# Side-chain swaps in a minibinder against a MoaD/ThiS family protein

The target is a MoaD/ThiS family protein from Cellulomonas.

Target sequence: MPDTLMVTLRYFAGAGAAAGVEEEQAALPVGSTVADALGGAGDRRGPALTRVIAASSVMVDGVHQHTREATLRDGATLDVLPPFAGG

Starting binder sequence: SPTAKEIGDTLVWLFKLYIGEQFQGVAKQLGPGATEKEVKKVMRKLGLLDELYDKVQSIARKIVKDKKMLKKVLKILKKEYKKQAKKLKQ

Predicted structure:
């Protein structure tokens, strides 16, 4: 009876430096969006990551997300890709 | 599940985004009045296109674990690299 899902967050380049890890798993309520997952990451890891995420491109399972409103499935991988100059 | 085309198109988009950012960075360093040809010349001299291509290939290898899918994705990216290399020489 799952009321949560698990996602993997991968932080490339300067996002990894800001997060303090290159990869983490996060539990989220069913129905959570990309924005929810990234907001939670910033809340857990600090304002430097929040700022980097705001400037970053995001992929879900290798597909670019033009907005952050898509809902997440259990087992999804989110890739955080900051601008090249920042990394 | 995403297809090799979907992932490849995303990585091509990312490659082009990074090229644009480097172009703007070089243009800023050269200052007002810098022409597109002058910016491209600097990018060629510094090997920036190859550096960006290597970086995006590295991202592809981290994202795509299936060997058959990775081969298809890298082929899509290589096609775009060749197109961009020609544009950089114009």
């Amino acid at each position: 009876m799952p009321d949560t899902l698990m996602v993997t967050l991968r932080y490339f380049a300067g996002a990894g430096a800001a997060a303090g890890v290159e990869e983490e798993q996060a539990a989220l309520p069913v129905g959570s969006t990309v924005a929810d997952a990234l907001g939670g990451a910033g809340d857990r890891r600090g304002p430097a990551l929040t700022r980097v995420i705001a400037a970053s491109s995001v992929m879900v399972d290798g597909v670019h997300q033009h907005t952050r409103e898509a809902t997440l499935r259990d087992g999804a991988t989110l890739d955080v890709l900051p601008p090249f100059a920042g990394g | 599940s995403p297809t090799a085309k979907e992932i490849g198109d995303t990585l091509v988009w990312l490659f082009k985004l990074y090229i644009g950012e480097q172009f703007q960075g070089v243009a800023k360093q050269l200052g007002p009045g810098a022409t597109e040809k002058e910016v491209k010349k600097v990018m060629r001299k510094l090997g920036l296109l190859d550096e960006l291509y290597d970086k995006v290939q590295s991202i592809a290898r981290k994202i795509v674990k299936d060997k058959k899918m990775l081969k298809k994705v890298l082929k899509i990216l290589k096609k775009e690299y060749k197109k961009q290399a020609k544009k950089l020489k114009q």

Every structure and every change in binding described here is computed, not measured.

## 1. L52V

The predicted binding outcome for L52V, with the starting design as the running best, is a loss. The swap puts a shorter, β-branched side chain in binder helix 3. Neither design can be placed reliably on the target, so contacts cannot explain the result.

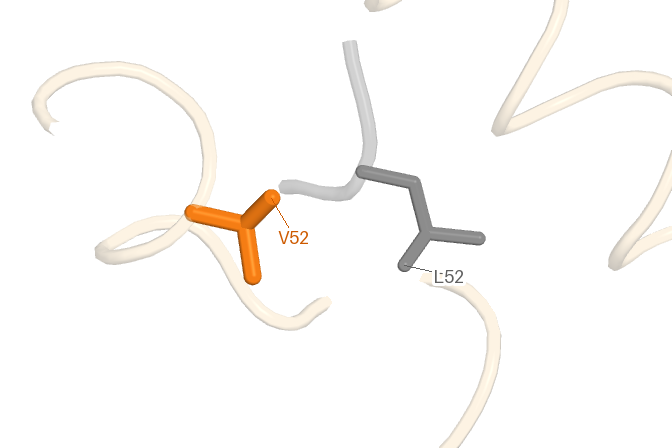
L52V, with the old binder laid onto the new pose, the old side chain gray and the new one orange; target residues, blue in other close-ups, are too distant to draw. Each close-up shows one of several predicted models, with close polar atoms joined by dashes; some don't hold up in repeat predictions, and the text doesn't count them.

## 2. T10S

Next to the running best, the T10S candidate is predicted to bind the target worse. Serine keeps the hydroxyl of this helix 1 residue and gives up its methyl group. The binder's placement is uncertain with either residue, and the starting design stays.

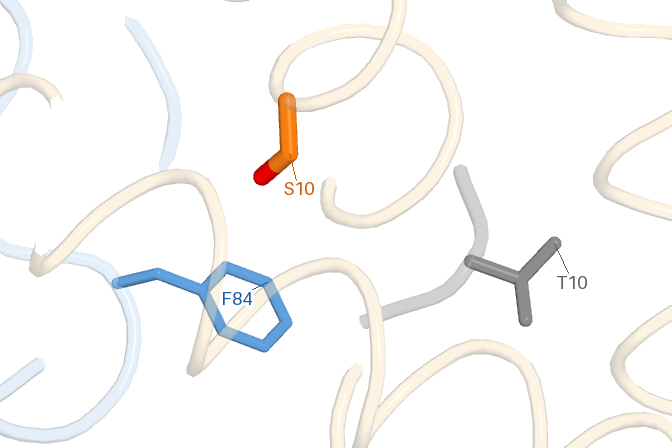
T10S with target F84, the old binder laid onto the new pose.

## 3. I63N

I63N appears detrimental to predicted binding. A hydrophobic side chain in helix 3 becomes a polar amide that is generally less suited to a helix. Again there is no dependable complex in which to trace a cause, and the swap is dropped.

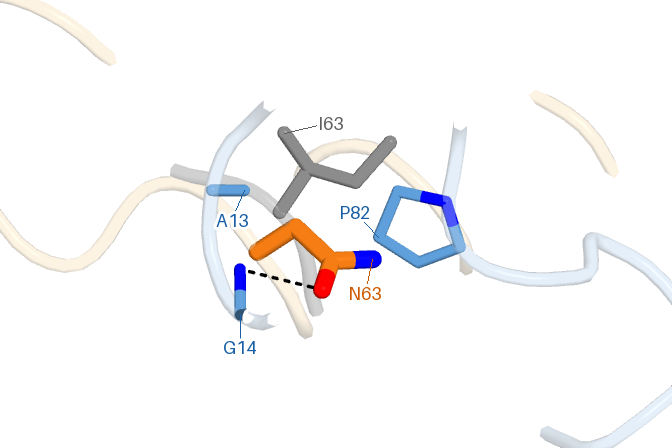
I63N with target A13, G14 and P82, the old binder laid onto the new pose.

## 4. L11M

Introducing L11M is expected to raise binding to the target greatly. The binder now adopts a well-defined position, with its M11, in helix 1, resting against M59 on a target strand. Methionine is longer and more flexible than leucine, and it plausibly molds to this surface where a forked side chain cannot. The candidate becomes the running best.

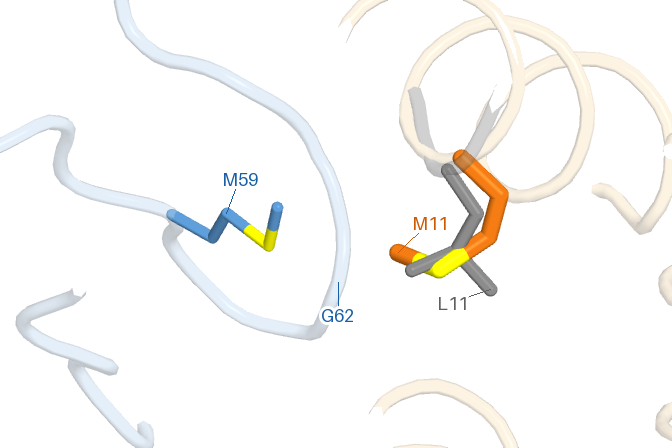
L11M with target M59 and G62.

## 5. W13S

W13S, compared with the running best, is predicted to reduce affinity for the target sharply. Binder W13, in helix 1, lies against the target's strand residue S57 and loop residue H64. Serine can replace little of the broad indole surface, which probably explains why the complex is no longer well defined. Tryptophan stays.

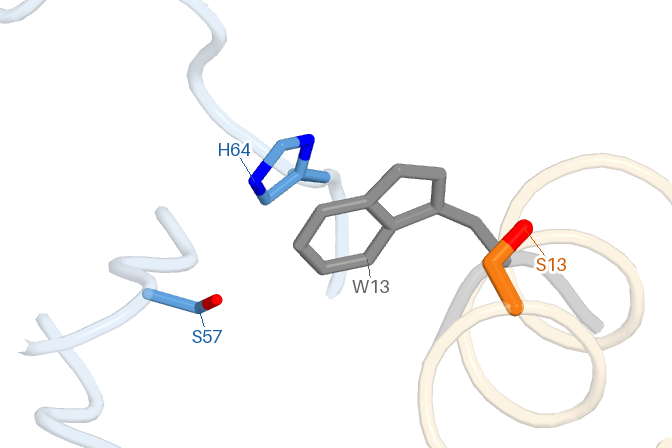
W13S with target S57 and H64.

## 6. E21R

For E21R, the computed verdict on binding is strongly unfavorable. Binder E21, in helix 1, touches target P83 and hydrogen-bonds to the backbone of target F84. With arginine, no reliable docking arrangement remains. Glutamate accepts hydrogen bonds, whereas the longer, positively charged arginine donates them, so the swap likely removes the partner that this loop backbone needs. It is not kept.

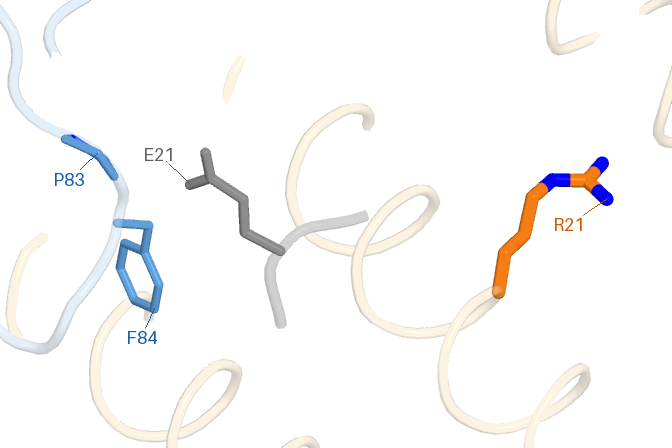
E21R with target P83 and F84, the variant laid onto the earlier design's pose.

## 7. I7D

The modelled binding outcome for I7D, against the running best, is a large loss. Binder I7, in helix 1, sits against G62 in a target loop. Glycine leaves its backbone open to close approach by a nonpolar group, while aspartate is shorter than isoleucine and costly to shield from water. That mismatch may be why the candidate has no settled placement, and isoleucine is retained.

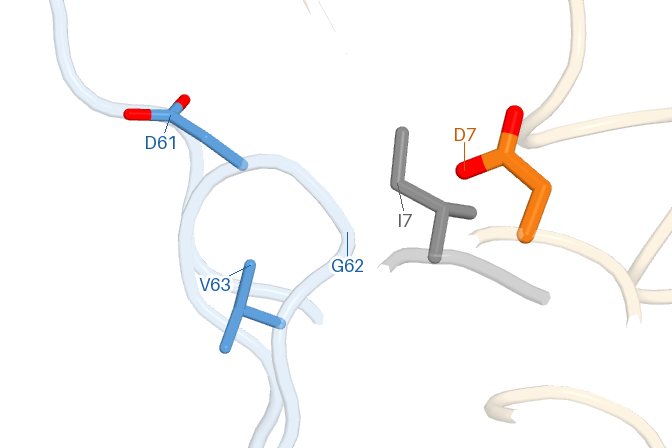
I7D with target D61, G62 and V63.

## 8. L52E

Next to the running best, the L52E candidate is predicted to bind far worse. Binder L52 reaches from helix 3 to the target's loop residue F84. Glutamate would put a charge beside that aromatic ring, presumably spoiling a hydrophobic contact. The binding mode becomes uncertain, and the swap is discarded.

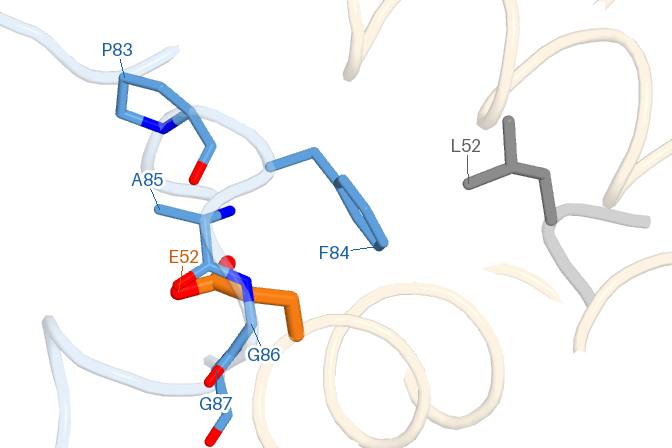
L52E with target P83 through G87, the variant laid onto the earlier design's pose.

## 9. T10S

T10S, now made alongside binder M11, appears highly detrimental to predicted binding. Binder T10 nestles among target M59, G62, V63 and H64 and hydrogen-bonds to the backbones of G62 and H64. Serine could in principle make the same bonds, yet the candidate cannot be placed with confidence. The methyl group may help seat the helix in this particular sequence, though the contacts do not establish that. The running best is unchanged.

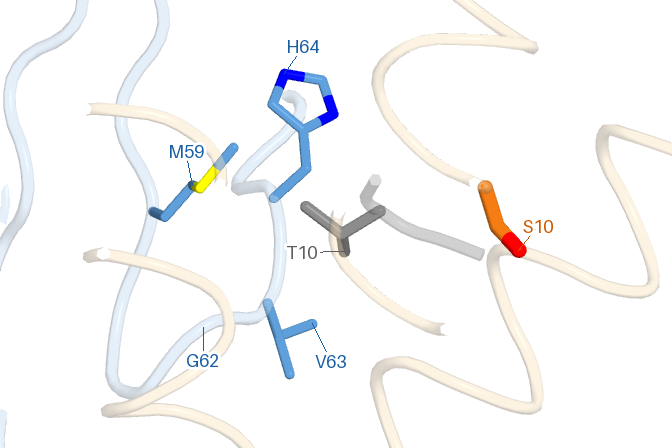
T10S with target M59, G62, V63 and H64, the variant laid onto the earlier design's pose.

## 10. K62N

Introducing K62N is expected to lower binding substantially. Binder K62, in helix 3, leans on target F12, and its backbone hydrogen-bonds to target R10. Asparagine offers the same backbone but lacks lysine's long run of methylene groups, so poorer contact with the ring is the likelier cause. The complex loses its definition, and lysine stays.

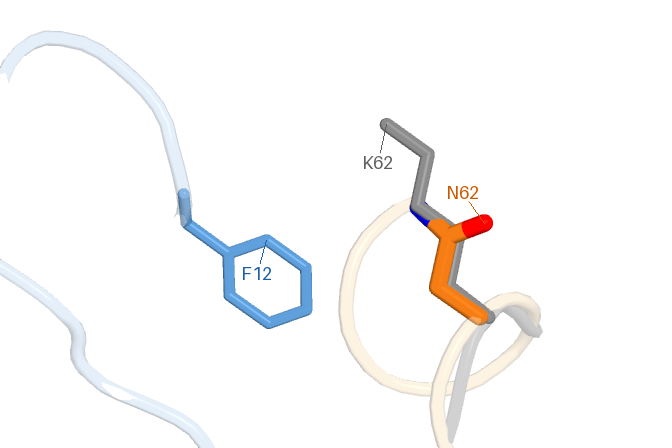
K62N with target F12.

## 11. L52V

L52V, compared with a running best that now carries M11, is predicted to reduce affinity severely. Binder L52 contacts target F84, whereas the valine candidate has no trustworthy position on the target. Since both glutamate and valine fare poorly here, nonpolar character alone seems insufficient, and leucine's reach or its preference for helices may also matter. The swap is dropped.

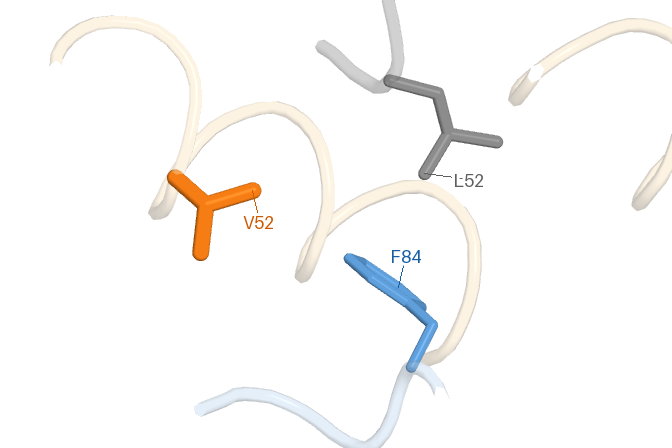
L52V with target F84, the variant laid onto the earlier design's pose.

## 12. E21Q

When E21Q is evaluated for its effect on binding, the prediction is favorable. Binder Q21 keeps glutamate's contact with target P83 and its hydrogen bond to the backbone of target F84. Elsewhere, binder Q29 gains a hydrogen bond to the backbone of target G87.

Unlike arginine, glutamine preserves glutamate's length and its ability to accept a hydrogen bond. Being neutral, it probably also costs less to bury against the loop. The candidate, carrying L11M/E21Q, becomes the running best.

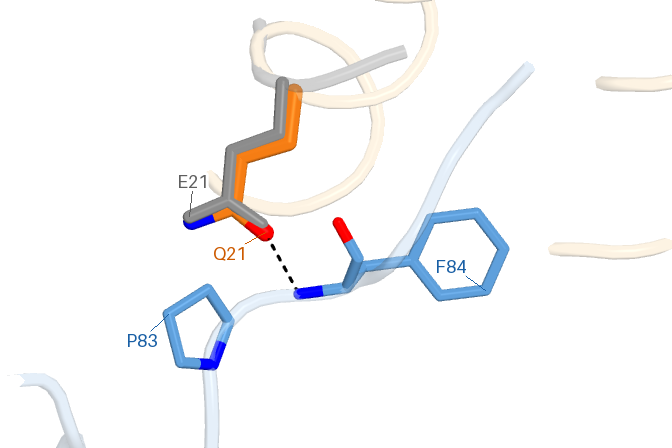
E21Q with target P83 and F84.

## 13. T10S

The predicted binding outcome for T10S, with the L11M/E21Q design as the point of comparison, is a large gain. Like the threonine it replaces, binder S10 touches target M59, V63 and H64 and hydrogen-bonds to the H64 backbone. The differences lie elsewhere: binder Y18 gains a hydrogen bond to the backbone of target P82, and the bond from binder Q29 to target G87 disappears.

The smaller residue may let helix 1 settle slightly differently. The same swap loses in both sequences containing binder E21, so its benefit seems to depend on Q21, for reasons the local contacts do not reveal. This candidate is the new running best.

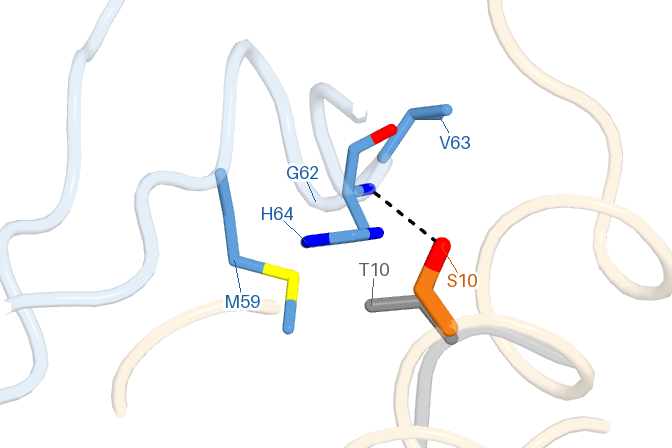
T10S with target M59, G62, V63 and H64.

## 14. L52V

Next to this running best, the L52V candidate is modelled as binding far worse. Binder L52 still meets target F84, and valine again leaves the docking unresolved. The swaps in helix 1 evidently do not make up for a shorter side chain here, and leucine remains.

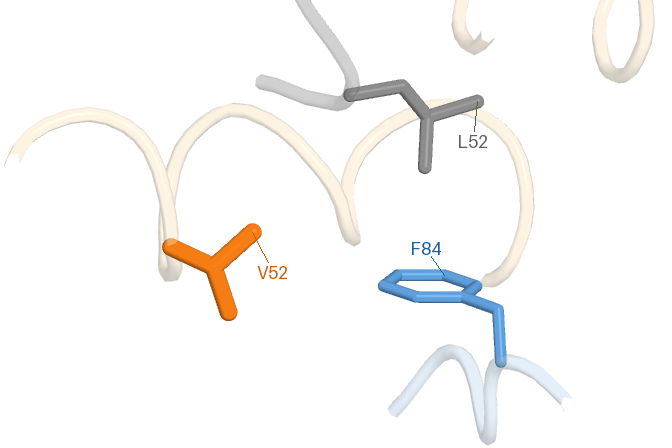
L52V with target F84, the variant laid onto the earlier design's pose.

## 15. I63W

I63W appears very damaging to predicted binding. Binder I63, in helix 3, lies against D79 on a target strand. With tryptophan the binder's position becomes uncertain, perhaps because the indole is too bulky for the space. Together with the earlier loss for asparagine, this suggests a preference for a medium-sized nonpolar residue. Isoleucine is kept.

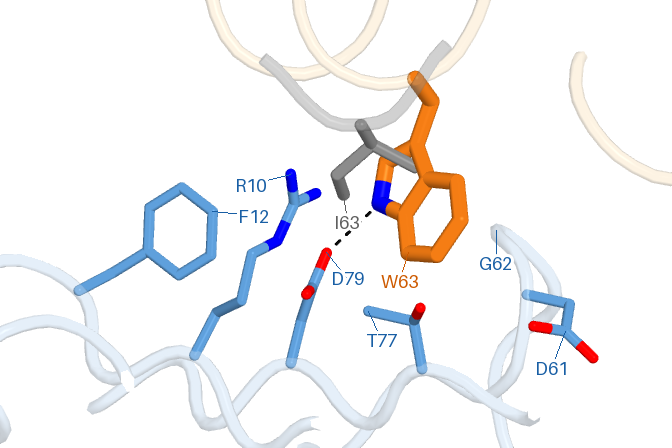
I63W with target R10, F12, D61, G62, T77 and D79.

## 16. D54E

Introducing D54E is expected to leave binding essentially intact. Neither side chain at this helix 3 position makes a lasting contact with the target, so an extra methylene group with the same charge presumably has little to disturb. The swap is not carried forward.

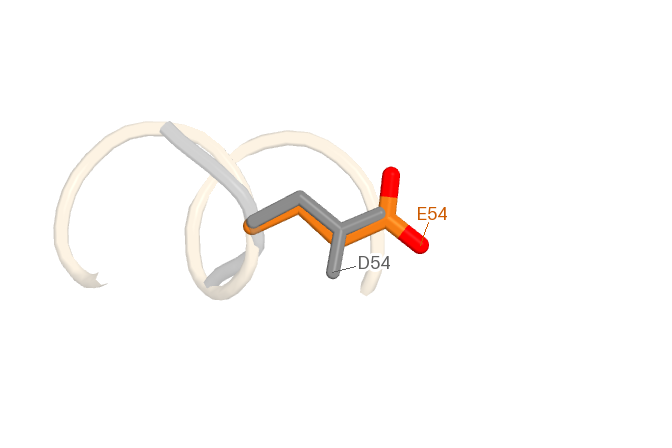
D54E, with no target residue near enough to draw.

## 17. Y18F

Y18F, compared with the running best, is predicted to reduce affinity steeply. Binder Y18, in helix 1, rests against target F84 and hydrogen-bonds to the backbone of target P82. Phenylalanine lacks only the hydroxyl, yet no dependable complex emerges. This points to the bond with the proline carbonyl as an important anchor, consistent with its appearance in the gain from T10S. Tyrosine stays.

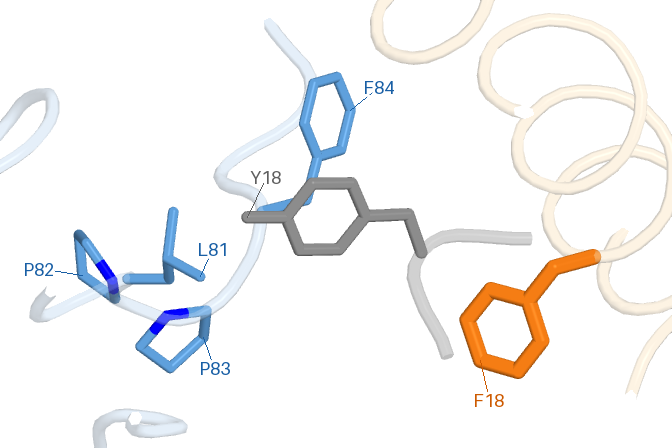
Y18F with target L81, P82, P83 and F84, the variant laid onto the earlier design's pose.

## 18. L14W

For L14W, the computed call on binding is strongly unfavorable. Both leucine and tryptophan at this helix 1 position contact the target's strand residues M59 and L81, and binder Y18 even gains a contact with target P83. The contacts therefore do not explain the loss, although the large, rigid ring may fit the site less comfortably. The swap is rejected.

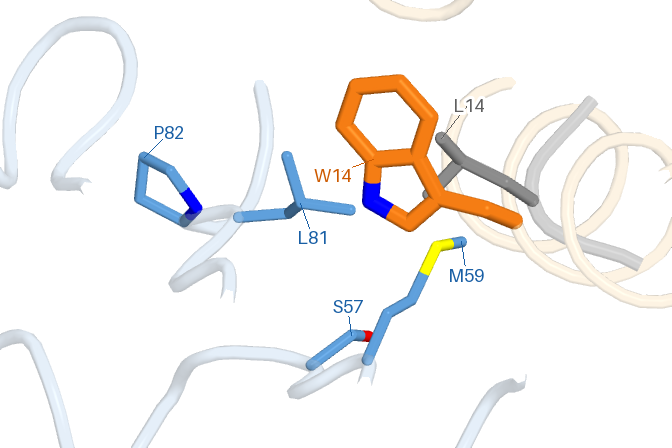
L14W with target S57, M59, L81 and P82.

## 19. Q22S

The predicted binding outcome for Q22S, relative to the running best, is a wash. Binder Q22, in helix 1, only grazes target F84, while serine makes a more definite contact with it. That contact apparently adds little, and the running best stands.

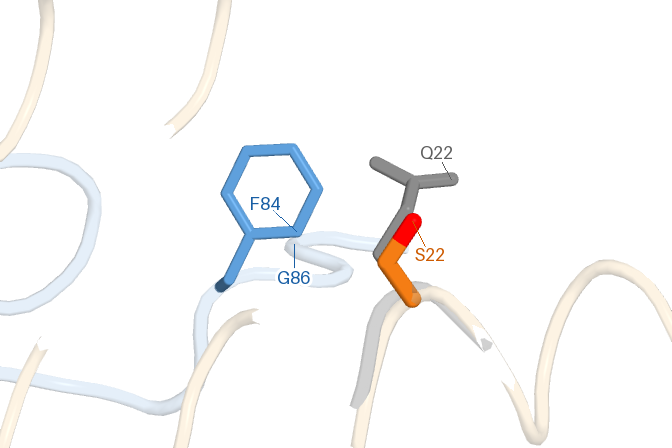
Q22S with target F84 and G86.

## What the target wants from a binder

The best design overall is candidate 13, which carries T10S/L11M/E21Q. It is predicted to bind far better than the start, through a confidently modelled interface.

Final binder sequence: SPTAKEIGDSMVWLFKLYIGQQFQGVAKQLGPGATEKEVKKVMRKLGLLDELYDKVQSIARKIVKDKKMLKKVLKILKKEYKKQAKKLKQ

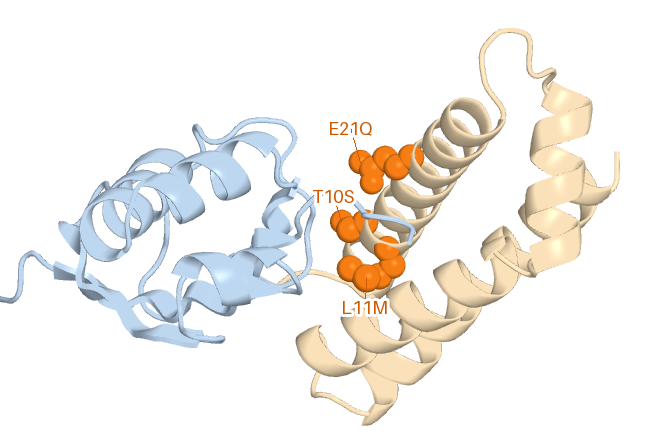
The whole final complex, with the target pale blue, the binder pale orange and the T10S/L11M/E21Q side chains as orange spheres.

Along the target's strands, the predictions favor nonpolar surfaces of matched size. Binder helix 1 supplies a flexible M11 against target M59, a leucine at 14 against target M59 and L81, and a broad W13 across target S57 and the nearby loop residue H64. Helix 3 supplies the long chain of K62 against target F12 and a medium-sized I63 against target D79. Binder I59 also touches target F12 and L81, but no swap tests it.

At the target's D61–H64 loop, the predictions favor a nonpolar I7 on the binder and a small hydroxyl-bearing residue at 10 that bonds to the target backbone. Serine is preferred to threonine only in the sequence containing binder Q21, so a swap that loses in one background can merit another try in the next.

At the target's P82–F84 loop, they favor hydrogen bonds to the backbone from binder Y18 and a neutral Q21, with binder L52 and Y18 against the F84 side of the loop. Binder K55, also untested, joins them at target F84. Binder positions 22 and 54 tolerate the swaps tried.

On the binder, the predictions argue against negative charge at 7 or 52, arginine at 21, shorter side chains at 13, 52 or 62, tryptophan at 14 or 63, asparagine at 63, and removal of the Y18 hydroxyl.